# Minibinder variants against Silvibacterium acyl carrier protein

Target, acyl carrier protein from Silvibacterium (possibly one domain of it): MKDERNDTSEAEVMTYVKQQLGAVIGDPELLSTEITMDTTFNRDLELESIEFVALASRLRSKFGDRVNFVEFLATKNVDEVVSLTVGDVVRYVEICLRDEAMQEGAA

Starting design, a 94-residue minibinder: DEFAFWSEKGALNILKYIIREIREYLERLEYAKENGESEEALEKFERKIERAIALFAEIFESLEEDAGDYYEEVRDVKRELLKLKKKFEELKKQ

Predicted complex (target, then binder):
């Protein structure tokens, strides 16, 4: 069973990412459309580089410096970045938040 | 400077992605011109190219001073950007 510390769940992160995508693209219709964990930023959303950078900045502002999207991308080549999905970002954020909680538990 | 905590490798990878993005938009702009698409369609790709070039410049300025071991790759992506800017200016004259 999840405890209350796991309320920053996949669903909550996904909701925030989807909301911020609508804001950075400037298309309110996007919020009512089919964005899923498998949606690609490049192919499906045709996200511009500047919109991608804006999203990364918003994620850092919301979840803290521990969420460093640019450092996440540093482990990838260009083809992997082109194939990046919304789910990849959501899972990265979840991992960052979970790792911080474990580190806080250590004395 | 909001790029201050970007790693050199992360910034370089984003610059390479922007190069790919500009190249793709130039191809789409060239195709649109050849097929007589509307001025609105042409302006759309021109704006995307302009925004991408501006972002490249901001990241590059931040990275150039602290490139470290990536100095040669940073210089190479700058040279590629200059080629793409030249092609963009040529297409705008058509």
């Amino acid at each position: 069973m999840k405890d209350e510390r796991n309320d920053t769940s996949e669903a909550e992160v996904m909701t925030y990412v989807k909301q911020q995508l609508g804001a950075v693209i400037g298309d309110p219709e996007l919020l009512s459309t089919e964005i899923t964990m498998d949606t690609t930023f490049n192919r499906d959303l045709e996200l511009e580089s500047i919109e991608f950078v804006a999203l990364a900045s918003r994620l850092r502002s919301k979840f803290g410096d521990r969420v460093n999207f640019v450092e996440f991308l540093a482990t990838k080549n260009v083809d992997e970045v082109v194939s990046l999905t919304v789910g990849d970002v959501v899972r990265y954020v979840e991992i960052c938040l979970r790792d911080e909680a474990m580190q806080e538990g250590a004395a | 400077d909001e790029f201050a905590f970007w790693s050199e490798k992360g910034a370089l990878n984003i610059l390479k992605y922007i190069i790919r993005e500009i190249r793709e938009y130039l191809e789409r702009l060239e195709y649109a011109k050849e097929n007589g698409e509307s001025e609105e369609a042409l302006e759309k790709f021109e704006r995307k190219i302009e925004r991408a070039i501006a972002l490249f410049a901001e990241i590059f300025e931040s990275l150039e001073e602290d490139a470290g071991d990536y100095y040669e790759e940073v210089r190479d992506v700058k040279r590629e950007l200059l080629k793409l800017k030249k092609k963009f200016e040529e297409l705008k004259k058509q």

The site was a largely helical face of the target. It offered a nonpolar stretch at I50, V53, V70, A74, V78, V81 and V82, with the small polar S49 beside it, the acidic loop residues E46 and E48 at one edge and R60 at another. The starting binder laid helix 1 across this face, while helix 2 met target E48, S49 and I50, and the N-terminal loop reached target V53, R60 and V70. All structures here were generated by a model, and all effects on binding were computed from them rather than measured.

Mutant 1. L55F on the binder put predicted binding up against the starting design. In helix 2, the leucine had packed against target S49 and I50. The phenylalanine kept both and extended to target V53, which suggested that the larger ring covered nonpolar surface the leucine had left open. Elsewhere, the backbones of binder F5 and S7 picked up hydrogen bonds to target N68 and E71 respectively, and binder K44 formed a salt bridge with target D27. L55F was carried forward, making this the best design so far.

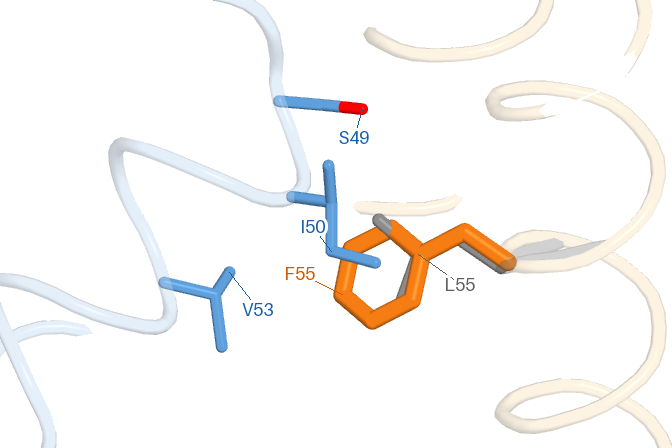
L55F beside target S49, I50 and V53, with the old side chain in gray, the new one in orange and the target's residues in blue. Each close-up shows one of several predicted models, with close polar atoms joined by dashes; the text counts only contacts that most of the models share.

Mutant 2. For F5D/W6V, the prediction was greatly reduced binding compared with the best design so far. Both positions lay in the binder's N-terminal loop. F5 had rested against target R60 and D65, with a backbone hydrogen bond to N68, whereas the aspartate found no lasting partner. W6 had covered target V53 and V70, but the valine met only E71. Binder S7 also lost its hydrogen bonds to target E71. Removing both rings probably took away the loop's anchorage, although the cost could not be divided between the replacements. Neither was kept.

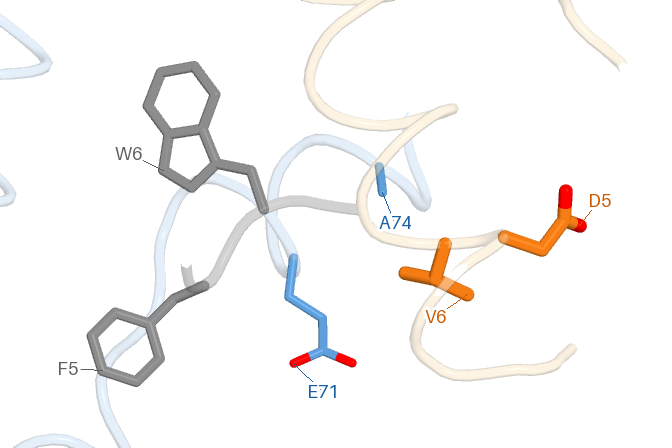
F5D/W6V near target E71 and A74, with the old binder laid onto the new pose.

Mutant 3. The R20Y/Y25F pair was predicted to stabilize binding relative to the best design so far. In helix 1, R20 had touched target V82, and the tyrosine lay against both V78 and V82. A flat ring plausibly suited two valines better than a flexible, charged side chain did. Position 25, in the same helix, only grazed target E48 with either residue. The bond from binder F5 to target N68 and the salt bridge from binder K44 to target D27 disappeared. The contacts pointed toward position 20, but neither replacement was tested alone. Both joined L55F in the best design so far.

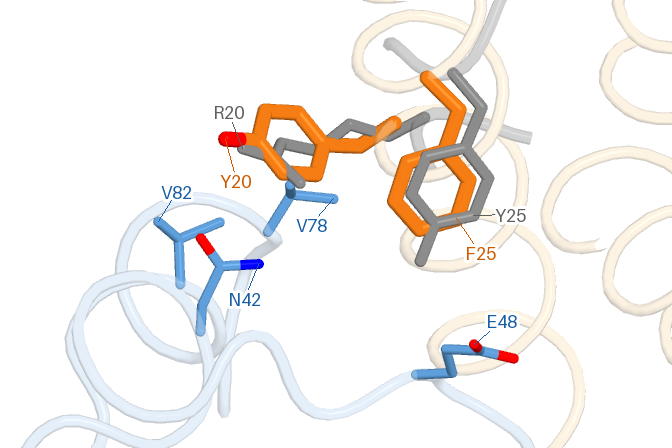
R20Y/Y25F with target N42, E48, V78 and V82.

Mutant 4. K16L/R51N in the binder was expected to lower affinity for the target sharply. K16, in helix 1, had only brushed target V78, and the leucine made no steady contact. R51, in helix 2, had formed a salt bridge with target E48, which the shorter, neutral asparagine reduced to a hydrogen bond. Binder K48 gained packing against that glutamate, but binder N13 and Y17 lost their hydrogen bonds to the target's A74 backbone and N42 respectively. Losing the charge pair was a likely cause, though K16L could have contributed. The pair was dropped.

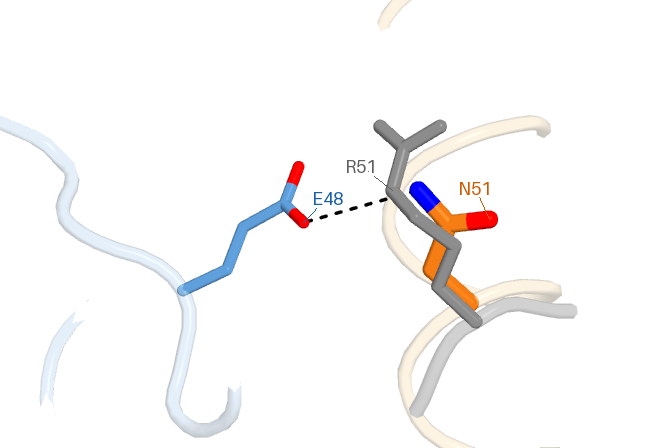
R51N next to target E48.

Mutant 5. With F5W present, the binder's predicted hold on the target stayed about level with that of the best design so far. The loop phenylalanine had leaned on target R60, and the tryptophan did so too while spreading to N68 and V70. There was evidently room for a larger ring, but the contacts did not explain why the wider coverage brought no advantage. F5 was retained.

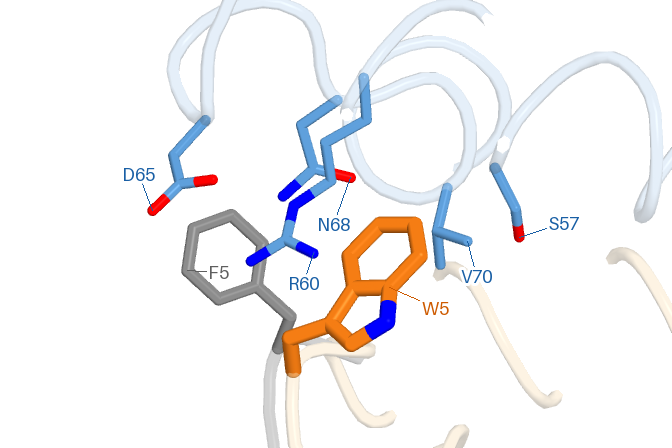
F5W among target S57, R60, D65, N68 and V70.

Mutant 6. The F5W/I14M variant's modelled grip was about as tight as that of the best design so far. The tryptophan again reached target N68 and V70 as well as R60. In helix 1, I14 had packed against target V70 and L73, while the methionine turned to V53 instead. Since F5W alone had been neutral, I14M appeared to trade one nonpolar contact surface for another of similar worth. Neither replacement was adopted.

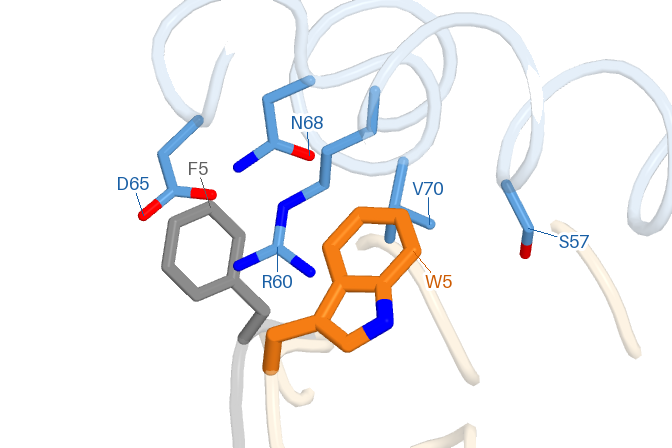
F5W, from the F5W/I14M mutant, with target S57, R60, D65, N68 and V70.

Mutant 7. N13E on the binder sent predicted binding far below that of the best design so far. The asparagine in helix 1 had hydrogen-bonded to the backbone of target A74, and the glutamate merely rested against that residue. An asparagine amide can donate a hydrogen bond to a backbone carbonyl, which a charged glutamate cannot. The replacement probably both removed this bond and placed a negative charge on a mostly nonpolar patch with nothing to offset it. N13 stayed.

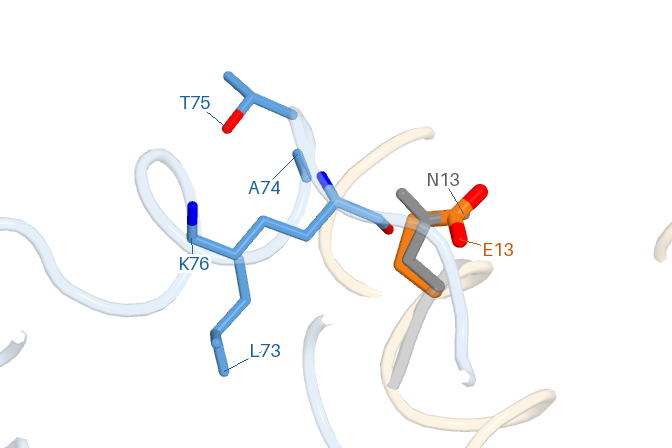
N13E facing target L73, A74, T75 and K76.

Mutant 8. For Y20W/E72K, the predicted call was little change in binding. The tryptophan in helix 1 kept the tyrosine's packing on target V78 and V82 and added N42. Binder position 72, in helix 3, had no regular contact with the target under either charge. A hydrogen bond also appeared between binder E2 and target S57. The result was consistent with either ring covering the valines adequately, and the best design so far remained unchanged.

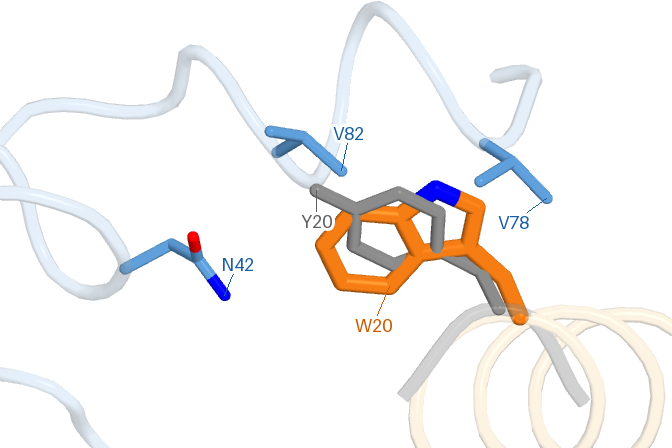
Y20W with target N42, V78 and V82.

Mutant 9. K16R came out as roughly neutral for predicted binding. Like the lysine before it, the arginine in helix 1 made only glancing contact with target V78. The replacement preserved a long, positive side chain at the rim of the interface and found no new partner, which probably accounted for the lack of effect. It was not carried forward.

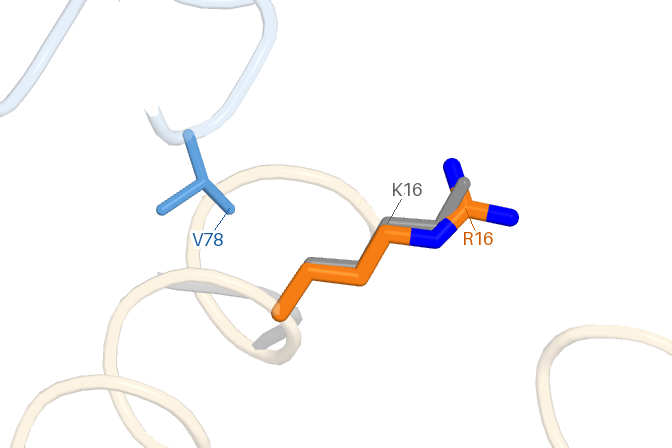
K16R near target V78.

Mutant 10. F55K in the binder was expected to weaken affinity greatly compared with the best design so far. The ring in helix 2 had spanned target S49, I50 and V53, and the lysine held on to I50 alone. Binder Y17 and I18 gained packing on target F52 and S49 respectively, which did not make up the difference. Together with mutant 1, this suggested that the spot rewarded broad nonpolar coverage and was poorly suited to a slender, charged side chain. F55 was kept.

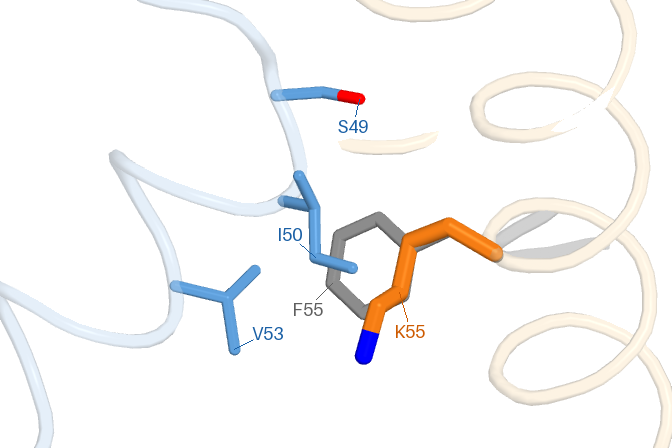
F55K against target S49, I50 and V53.

Mutant 11. With F5Y/K48Y present, the binder's hold was predicted to loosen considerably. At loop position 5, the tyrosine lay against target R60 just as the phenylalanine had. In helix 2, binder K48 had formed a salt bridge with target E48, and the tyrosine there could only pack against the glutamate. The lost charge pair was the more visible change and the likelier explanation, but an effect of the added hydroxyl at position 5 could not be excluded. Both replacements were discarded.

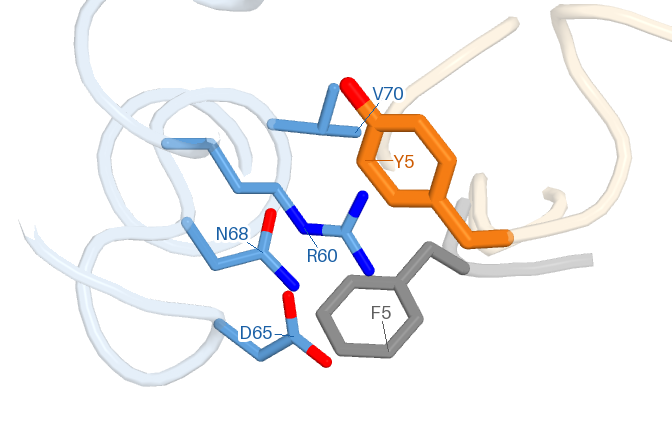
F5Y with target R60, D65, N68 and V70.

Mutant 12. The N13F variant's computed grip was hardly tighter or looser than that of the best design so far. The hydrogen bond to the target's A74 backbone was gone, and the ring instead settled against target L73, A74, N77, V78 and V81. Along helix 1, binder I14 gained packing on target V53, and binder Y17 on target F52 and V78. The new packing seemed to repay the lost bond, as the glutamate in mutant 7 had failed to do. With no clear gain, N13 was retained.

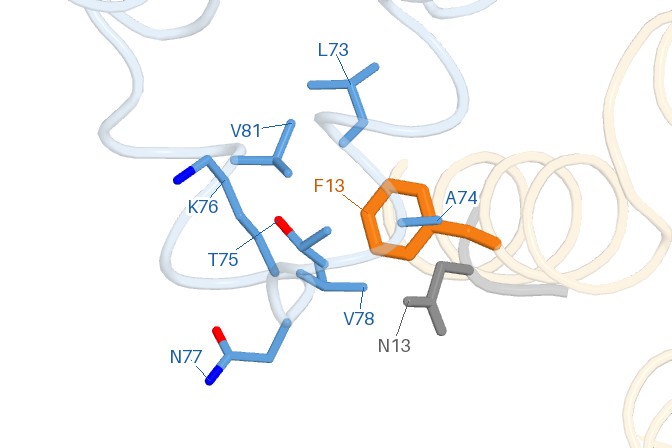
N13F among target L73, A74, T75, K76, N77, V78 and V81.

Mutant 13. N13W/Y20L on the binder brought predicted binding down steeply against the best design so far. Both replacements were in helix 1. The tryptophan gave up the bond to the target's A74 backbone and packed only on L73, while the leucine kept target V78 but lost V82. The binder shifted on the target, and hydrogen bonds from binder S7 to target E71 and from binder Y17 to target N42 broke. The tryptophan may have been too bulky, the leucine too small, or both. Neither was carried forward.

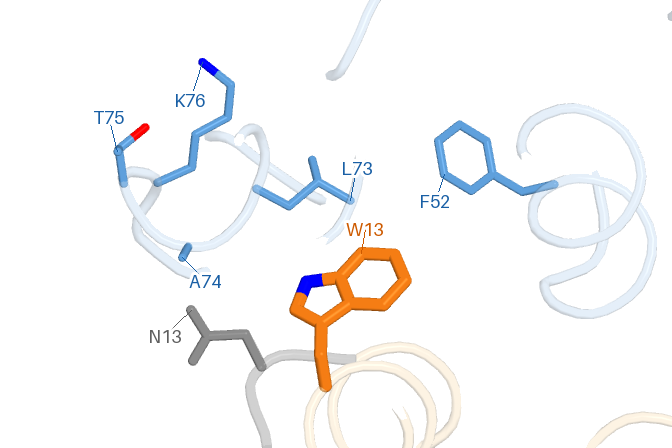
N13W with target F52, L73, A74, T75 and K76.

Mutant 14. K9I was predicted to do essentially nothing to binding. The lysine near the start of helix 1 had only skimmed target A74, and the isoleucine made no consistent contact. Added hydrophobicity presumably had little to offer where the side chain did not reach the target. The best design so far kept K9.

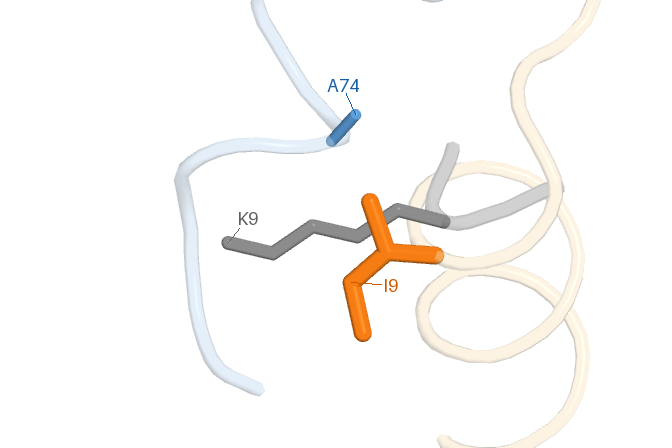
K9I near target A74.

Mutant 15. R51Y was, by prediction, strongly destabilizing for binding. The arginine's salt bridge from helix 2 to target E48 was lost, and the tyrosine made no lasting contact in its place. This single replacement isolated position 51 as mutant 4 had not. Both neutral residues tried there came with large losses, which supported the inference that the acidic loop needed a long, positive partner. R51 stayed.

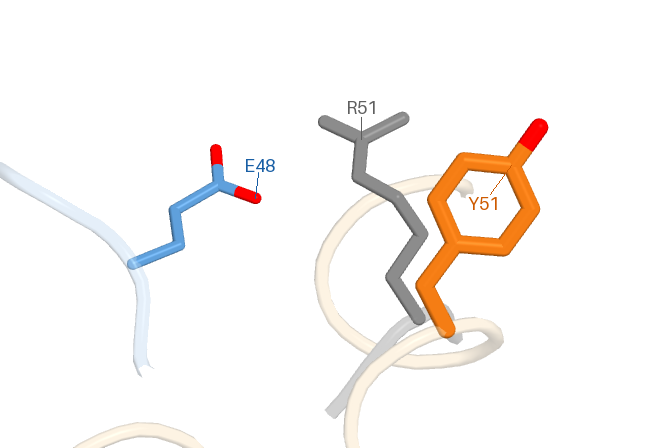
R51Y beside target E48.

Mutant 16. K9A in the binder was expected to leave affinity about intact. Shortening this helix 1 side chain removed its faint contact with target A74 and added nothing. Since lysine, isoleucine and alanine all fared alike, position 9 appeared to contribute little to the interface. The replacement was not adopted.

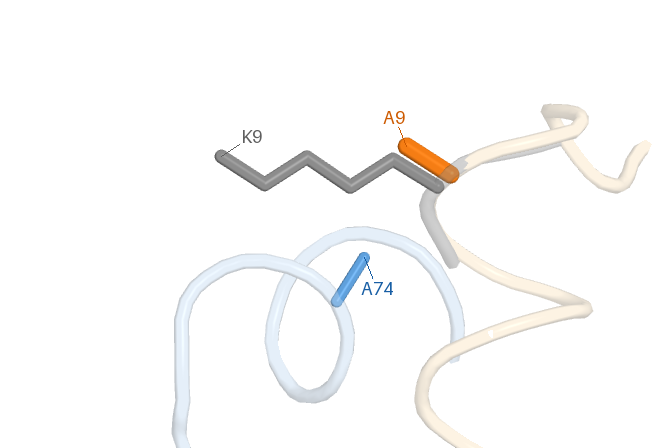
K9A near target A74.

The best design overall was mutant 3, carrying R20Y/Y25F/L55F. It was predicted to bind far better than the starting design, and its interface was modelled with confidence.

Final design: DEFAFWSEKGALNILKYIIYEIREFLERLEYAKENGESEEALEKFERKIERAIAFFAEIFESLEEDAGDYYEEVRDVKRELLKLKKKFEELKKQ

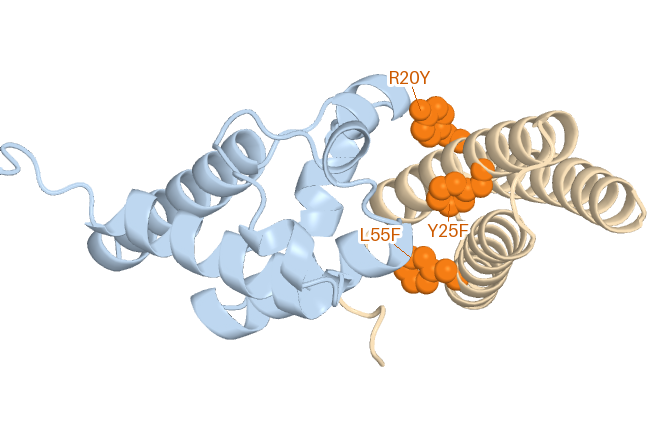
The whole final complex, with the target in pale blue, the binder in pale orange and the side chains that differ from the start as orange spheres.

For this target, the predictions favored aromatic cover over the nonpolar surface and positive charge at the acidic edge. The clearest support was for phenylalanine at binder position 55, over target S49, I50 and V53, and arginine at 51, paired with target E48. Lysine at 48, tyrosine or tryptophan at 20 over target V78 and V82, and the loop rings F5 and W6 against target R60, V53 and V70 were also favored, though their importance was inferred from paired replacements. Binder position 13 suited either an asparagine bonding to the target's A74 backbone or a phenylalanine packing around it, and position 14 accepted isoleucine or methionine. Binder Y17 against target N42, S49 and V81, E21 bonding to target S49, R28 paired with target E46, and S7 bonding to target E71 completed the modelled interface but were never varied.

The predictions argued against lysine at binder position 55, glutamate at 13, neutral replacements for the basic residues facing target E48, removal of both loop rings, and the N13W/Y20L combination. Changes at position 9, arginine at 16 and a larger ring at 5 offered no clear predicted benefit.